The target was the flagellar protein FlbD: MIMVTRLNGSRFAVNPDLVARLHASPDTTLVMVDGVSYVVTETLDEVIDEIVAFRARVIAMARRIEESAPAPLTAVRPLPEDER

The starting design was a 93-residue minibinder: SSEAEIRRRMERYSDRFQRYADEAAERLGDPDAYVYLINFKFDLVEERPRNAADLRRTFDRLEGDYEPRLRRRFGDDANYLLDLARRYFRLIQ

The site on FlbD combined strand residues (R6, H23, T29 and S37 to V39) with two loop segments, one carrying L7 and N8 and the other S25, P26 and D27. The binder met this surface with its second and third helices. No experiments informed this work; all structures and outcomes were computational predictions.

On helix 2 of the starting design, D32 hydrogen-bonded to target H23, and V35 lay against target S37 and V39. Binder Y36 touched target L7 and V39 and hydrogen-bonded to D27. Binder N39 bonded to the target backbone at S37 and V39, while binder D43 formed a salt bridge with target R6. On helix 3, L62 rested against target N8, and Y66 and R69 against target L7. Binder R69 and R72 both paired with target D27, and binder R73 reached target S25 and P26. Each candidate was compared with the template, meaning the best design up to that point, which at first was the starting design.

The first candidate carried D32->E in helix 2 and was disfavored by the calculation. The aspartate had hydrogen-bonded to target H23, whereas the glutamate variant could not be placed on the target with confidence. Glutamate keeps the negative charge but holds it one methylene farther out, so the spacing to the histidine may have suited the shorter acid. D32 was retained.

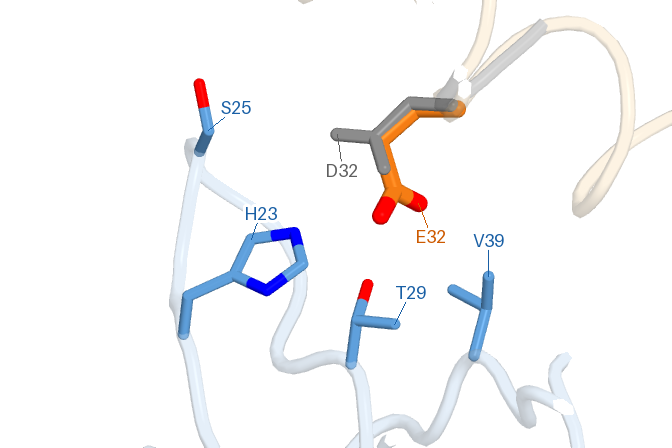
D32->E laid onto the template's pose near target H23, S25, T29 and V39, with the old side chain in gray, the new one in orange and target residues in blue. Each close-up shows one of several predicted models, with close polar atoms joined by dashes; the discussion ignores those that don't recur across predictions.

R69->V, in helix 3, was inferior by the score. Arginine had done two jobs there, lying against target L7 and forming a salt bridge with target D27. With valine, no reliable arrangement of the complex emerged. A short, branched hydrocarbon offers nothing to a carboxylate, and the loss of a polar partner for D27 was a plausible cause. The template stayed as it was.

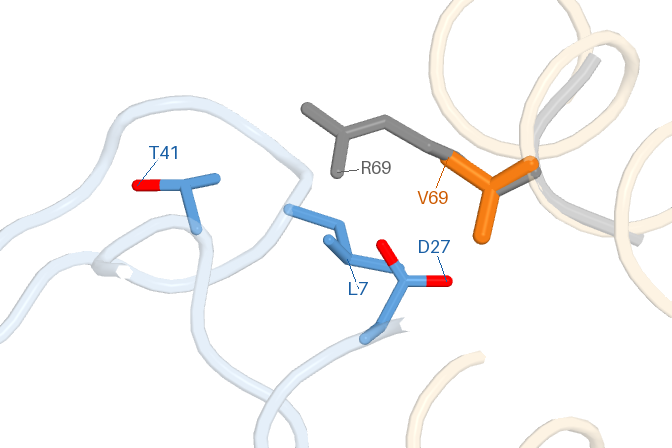
R69->V on the binder, shown with target L7, D27 and T41.

The substitution R73->F was predicted to be tolerated, ranking about level with the template. Phenylalanine kept the contact with target S25 and P26 but could not reproduce the arginine's hydrogen bond to the S25 backbone. Elsewhere, binder D32 gained a hydrogen bond to target S25, and binder E47 gained one to target N8. Either these offset the loss or the original bond contributed little. The substitution was not carried forward.

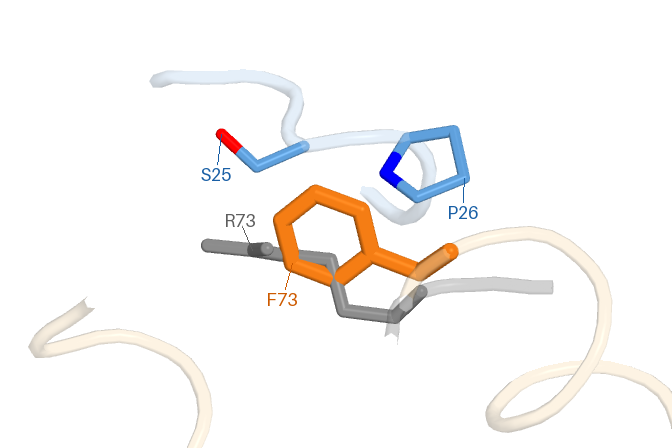
R73->F beside target S25 and P26.

A charge reversal in helix 2, E47->K, was predicted to be damaging. The glutamate had only grazed target N8, yet the lysine variant gave no dependable model of the complex. So faint a contact did not explain the result. A positive charge on the part of the helix that approached target R6 might have been unwelcome, but this was conjecture. E47 stayed.

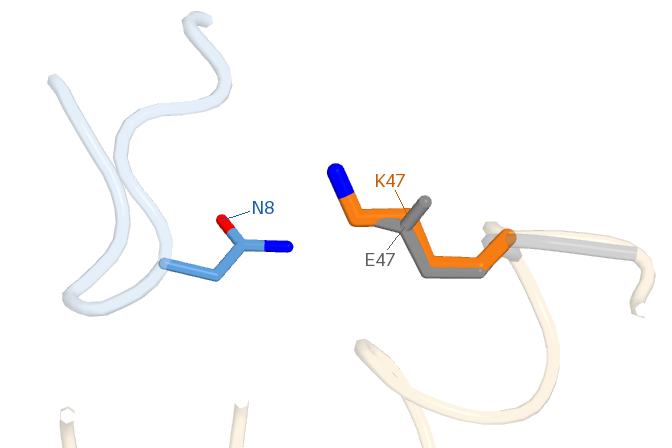
E47->K laid onto the template's pose, with target N8.

E46->M, one position earlier, was favored by the calculation. The glutamate had made only marginal contact with target R6, and the methionine had no consistent target partner in this model. The gains appeared at neighboring binder positions: F42 came to lie against R6, and N39 formed new hydrogen bonds with R6, including a backbone bond. Removing an acid near an arginine would not ordinarily be expected to help, but it may have freed R6 to settle farther along helix 2. This candidate became the template.

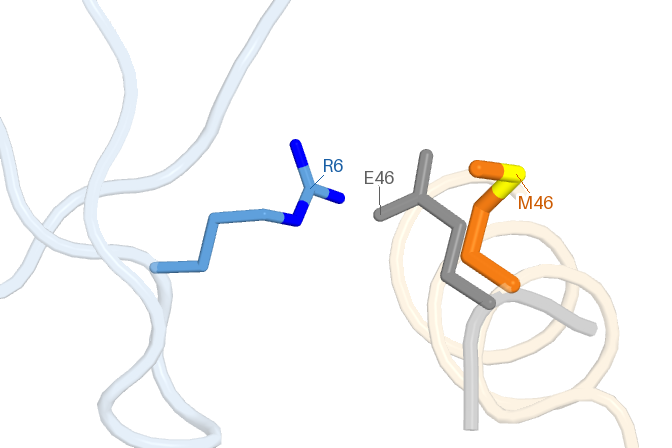
E46->M and target R6.

On that background, Y66->I was strongly disfavored by the calculation. The tyrosine in helix 3 had rested against target L7, and with isoleucine the binder's position became uncertain. Isoleucine is hydrophobic but is shorter and branches close to the backbone, so it probably could not present the broad surface that the ring offered to the leucine. Y66 was kept.

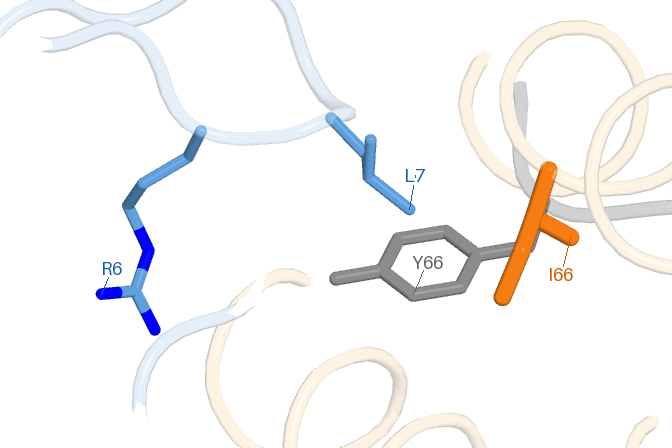
Y66->I near target R6 and L7.

The candidate with N39->Y was far inferior by the score. In the template, this asparagine hydrogen-bonded to target R6 and to the backbone of target S37 and V39, while also touching Y38 and V39. The tyrosine variant yielded no trustworthy docked structure. A small amide can both donate and accept hydrogen bonds, which suits the exposed backbone of a strand. A bulky phenol could hardly match that geometry and probably crowded the site as well. The substitution was dropped.

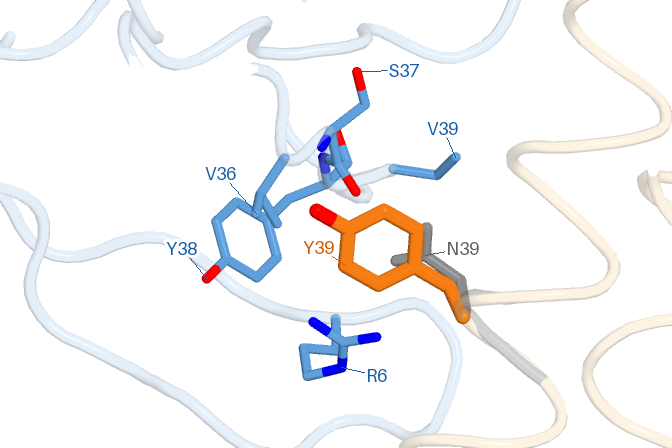
N39->Y laid onto the template's pose, among target R6, V36, S37, Y38 and V39.

R69->H was predicted to be highly advantageous. Like the arginine in the template, histidine lay against target L7 and D27, but it replaced the salt bridge to D27 with a hydrogen bond. The partners were therefore unchanged, and the contacts alone did not account for the size of the gain. One reading was that a compact ring served both the leucine and the aspartate with less flexibility to give up than a long arginine. This also fitted the earlier valine, which was compact but had no polar group. H69 joined M46 in the template.

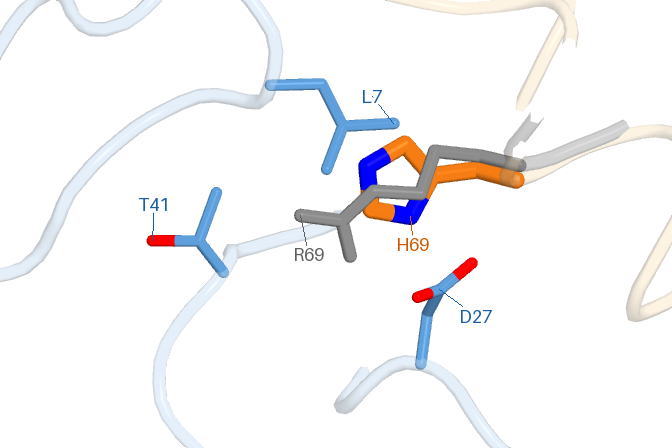
R69->H with target L7, D27 and T41.

Next came F42->D in helix 2, which was superior by the score. The phenylalanine had lain against target R6, whereas the aspartate only brushed it, and binder N39 lost a hydrogen bond to R6. The contacts thus became sparser and did not explain the improvement. An acid near the arginine might have supplied some electrostatic attraction without a close salt bridge, or a polar residue might simply have suited this position better than a large hydrophobic ring. D42 was carried forward.

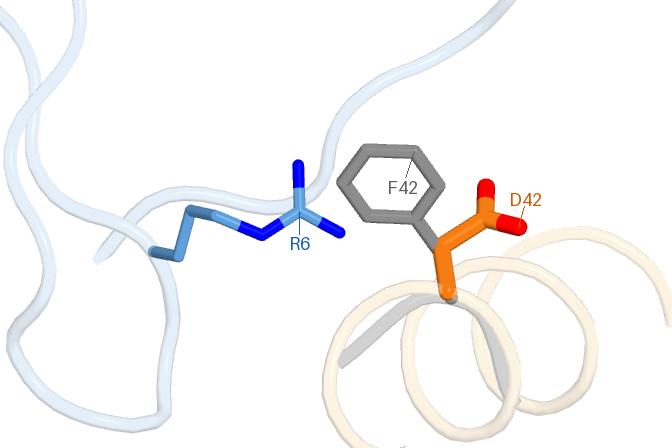
F42->D next to target R6.

Y36->W was predicted to be severely damaging. The tyrosine had linked separate parts of the site, touching target L7, D27 and V39 and hydrogen-bonding to D27. Tryptophan stayed against D27 and V39 but lost both the L7 contact and the hydrogen bond. The surroundings changed too: binder D32 exchanged target H23 for S25, binder R73 no longer rested against S25, and binder N39 gained contact with target V39. The larger ring, lacking the hydroxyl, apparently could not fit the same space without disturbing its neighbors. The template kept Y36.

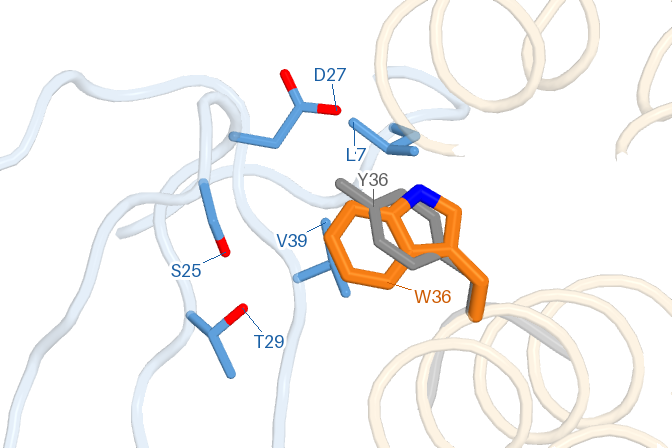
Y36->W among target L7, S25, D27, T29 and V39.

The calculation disfavored D43->Q. Both side chains touched target R6 and N8, but glutamine traded the salt bridge with R6 for a hydrogen bond to N8. The backbone hydrogen bond between binder N39 and target R6 also disappeared. The negative charge at position 43 probably helped to hold R6 against the helix, and a neutral bond to the nearby loop seemed an insufficient replacement. D43 remained.

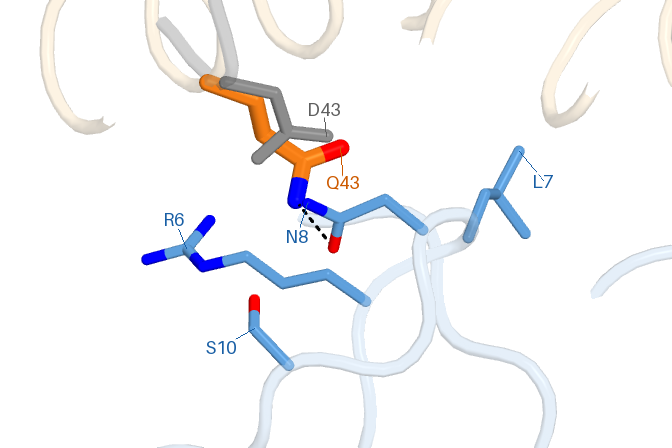
D43->Q with target R6, L7, N8 and S10.

D65->L, in helix 3, was neither superior nor inferior by the score. Leucine touched target N8 as the aspartate had. Binder N39 gained contact with target V39, while binder Y36 and D43 lost close packing with target L7 and R6, respectively. That an acid and a hydrocarbon of similar size fared alike suggested that the contact with N8 made few chemical demands here. The template was unchanged.

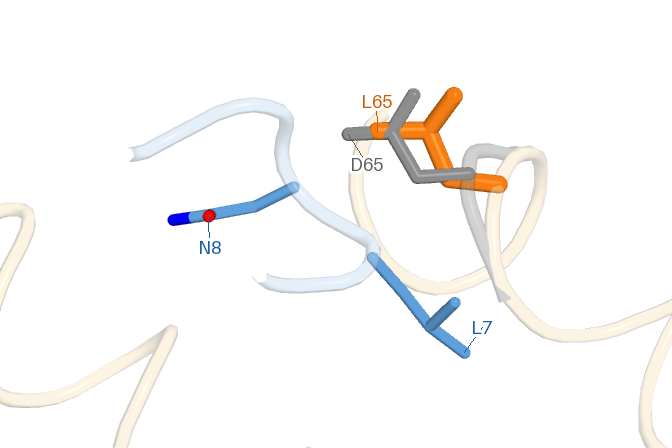
D65->L beside target L7 and N8.

With H69->K, the candidate was heavily disfavored by the calculation. Lysine kept the contact with target L7 and formed a salt bridge with target D27, but gave up the histidine's close fit against D27 and its hydrogen bond. Both long, positively charged side chains tried at this position had now ranked far below histidine despite pairing with the aspartate. Ring shape and a well-directed polar group therefore seemed to matter more than complementary charge. H69 was retained.

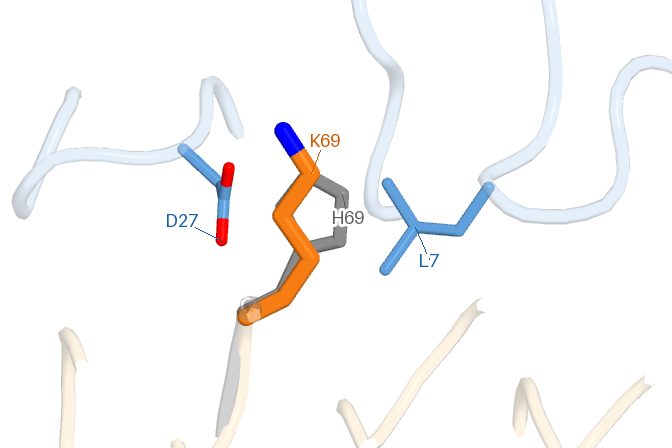
H69->K with target L7 and D27.

Y66->W was inferior to the template by the score. Tryptophan still lay against target L7, as tyrosine had, but binder Y36 lost its own contact with that leucine, while binder N39 gained one with target V39. The bigger ring may have altered how the two helices closed around L7. The Y36 contact had also been lost without penalty in the D65->L candidate, however, so it was unlikely to be the whole explanation. Tyrosine stayed, having outranked both a smaller aliphatic residue and a larger aromatic one.

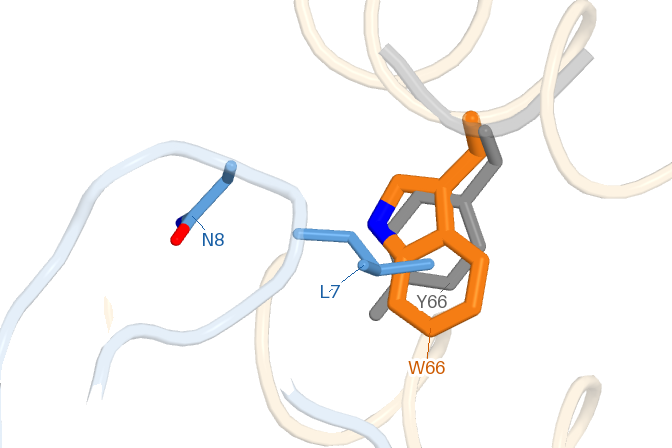
Y66->W near target L7 and N8.

The substitution M46->S was predicted to be tolerated, with no clear gain or loss. In the current template the methionine did rest against target R6, and serine made no persistent contact with the target. Because that contact could be given up at no evident cost, the earlier benefit of E46->M probably owed more to removing glutamate than to adding methionine, although the two comparisons used different backgrounds. M46 was left in place.

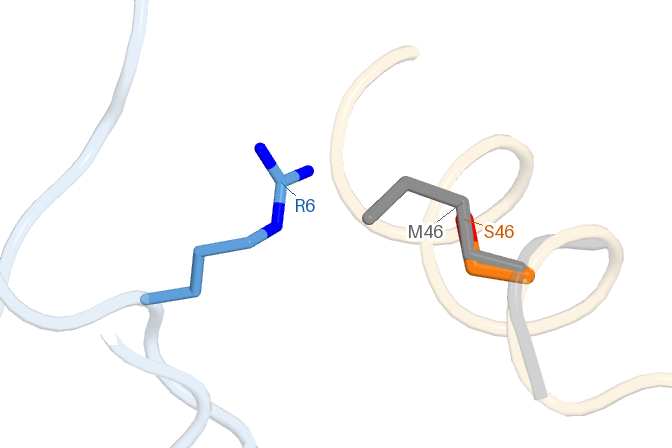
M46->S and target R6.

R73->P was neither favored nor disfavored by the calculation. The arginine had lain against target S25 and hydrogen-bonded to its side chain and backbone, whereas proline touched target P26 instead. Binder D32 picked up a hydrogen bond to S25, and binder N39 gained contact with target V39. Proline usually disrupts a helix, but this position may have been close enough to the end of helix 3 to accommodate it. As with phenylalanine, the arginine's hydrogen bonds appeared replaceable, perhaps because D32 engaged S25 in both cases. The substitution was not adopted.

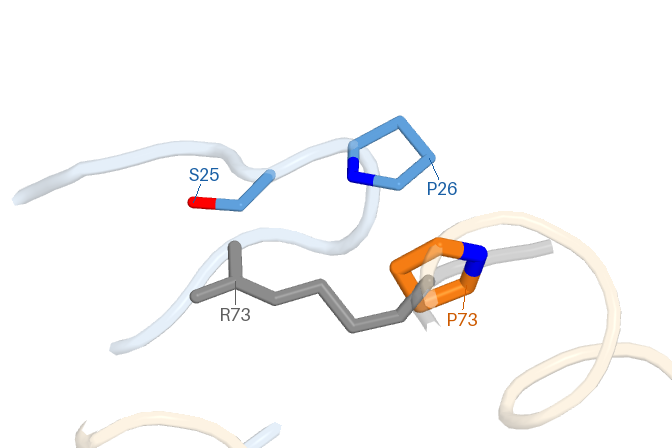
R73->P beside target S25 and P26.

The best design overall carried E46->M, R69->H and F42->D. It was far superior to the starting design by the score, and its interface was predicted with confidence. Its sequence was: SSEAEIRRRMERYSDRFQRYADEAAERLGDPDAYVYLINFKDDLVMERPRNAADLRRTFDRLEGDYEPHLRRRFGDDANYLLDLARRYFRLIQ

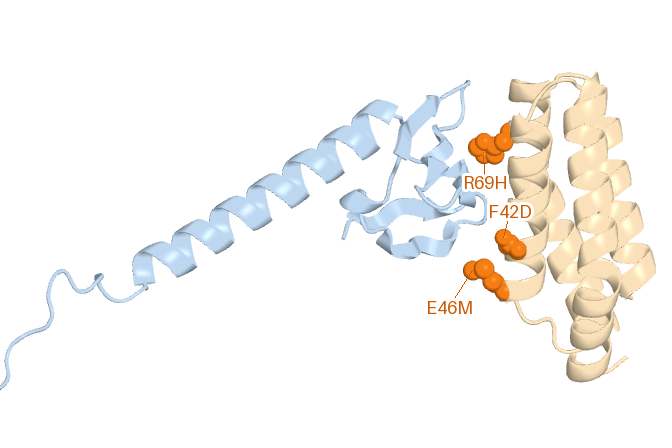
The whole final complex, with the target in pale blue, the binder in pale orange and the side chains that differ from the start as orange spheres.

Taken together, the predictions favored a binder that met target L7 and D27 with rings of the appropriate size. Tyrosine at binder position 36 and histidine at 69 each touched the leucine and hydrogen-bonded to the aspartate, while tyrosine at 66 added further cover for L7. Along helix 2, they favored short polar side chains: asparagine at 39 for the target backbone at S37 and V39, aspartate at 43 for target R6, and aspartate at 32 for target H23. Near R6 the preference depended on position, with aspartate ranking above phenylalanine at 42, but methionine above glutamate at 46, where serine served about as well as methionine.

Binder positions 65 and 73 accepted the very different residues tried there and appeared to leave room for variation. The predictions argued against tryptophan at 36 or 66, isoleucine at 66, a bulky ring at 39, and valine or a long cationic side chain at 69. They also disfavored lengthening the acid at 32, replacing the one at 43 with glutamine, and reversing the charge at 47.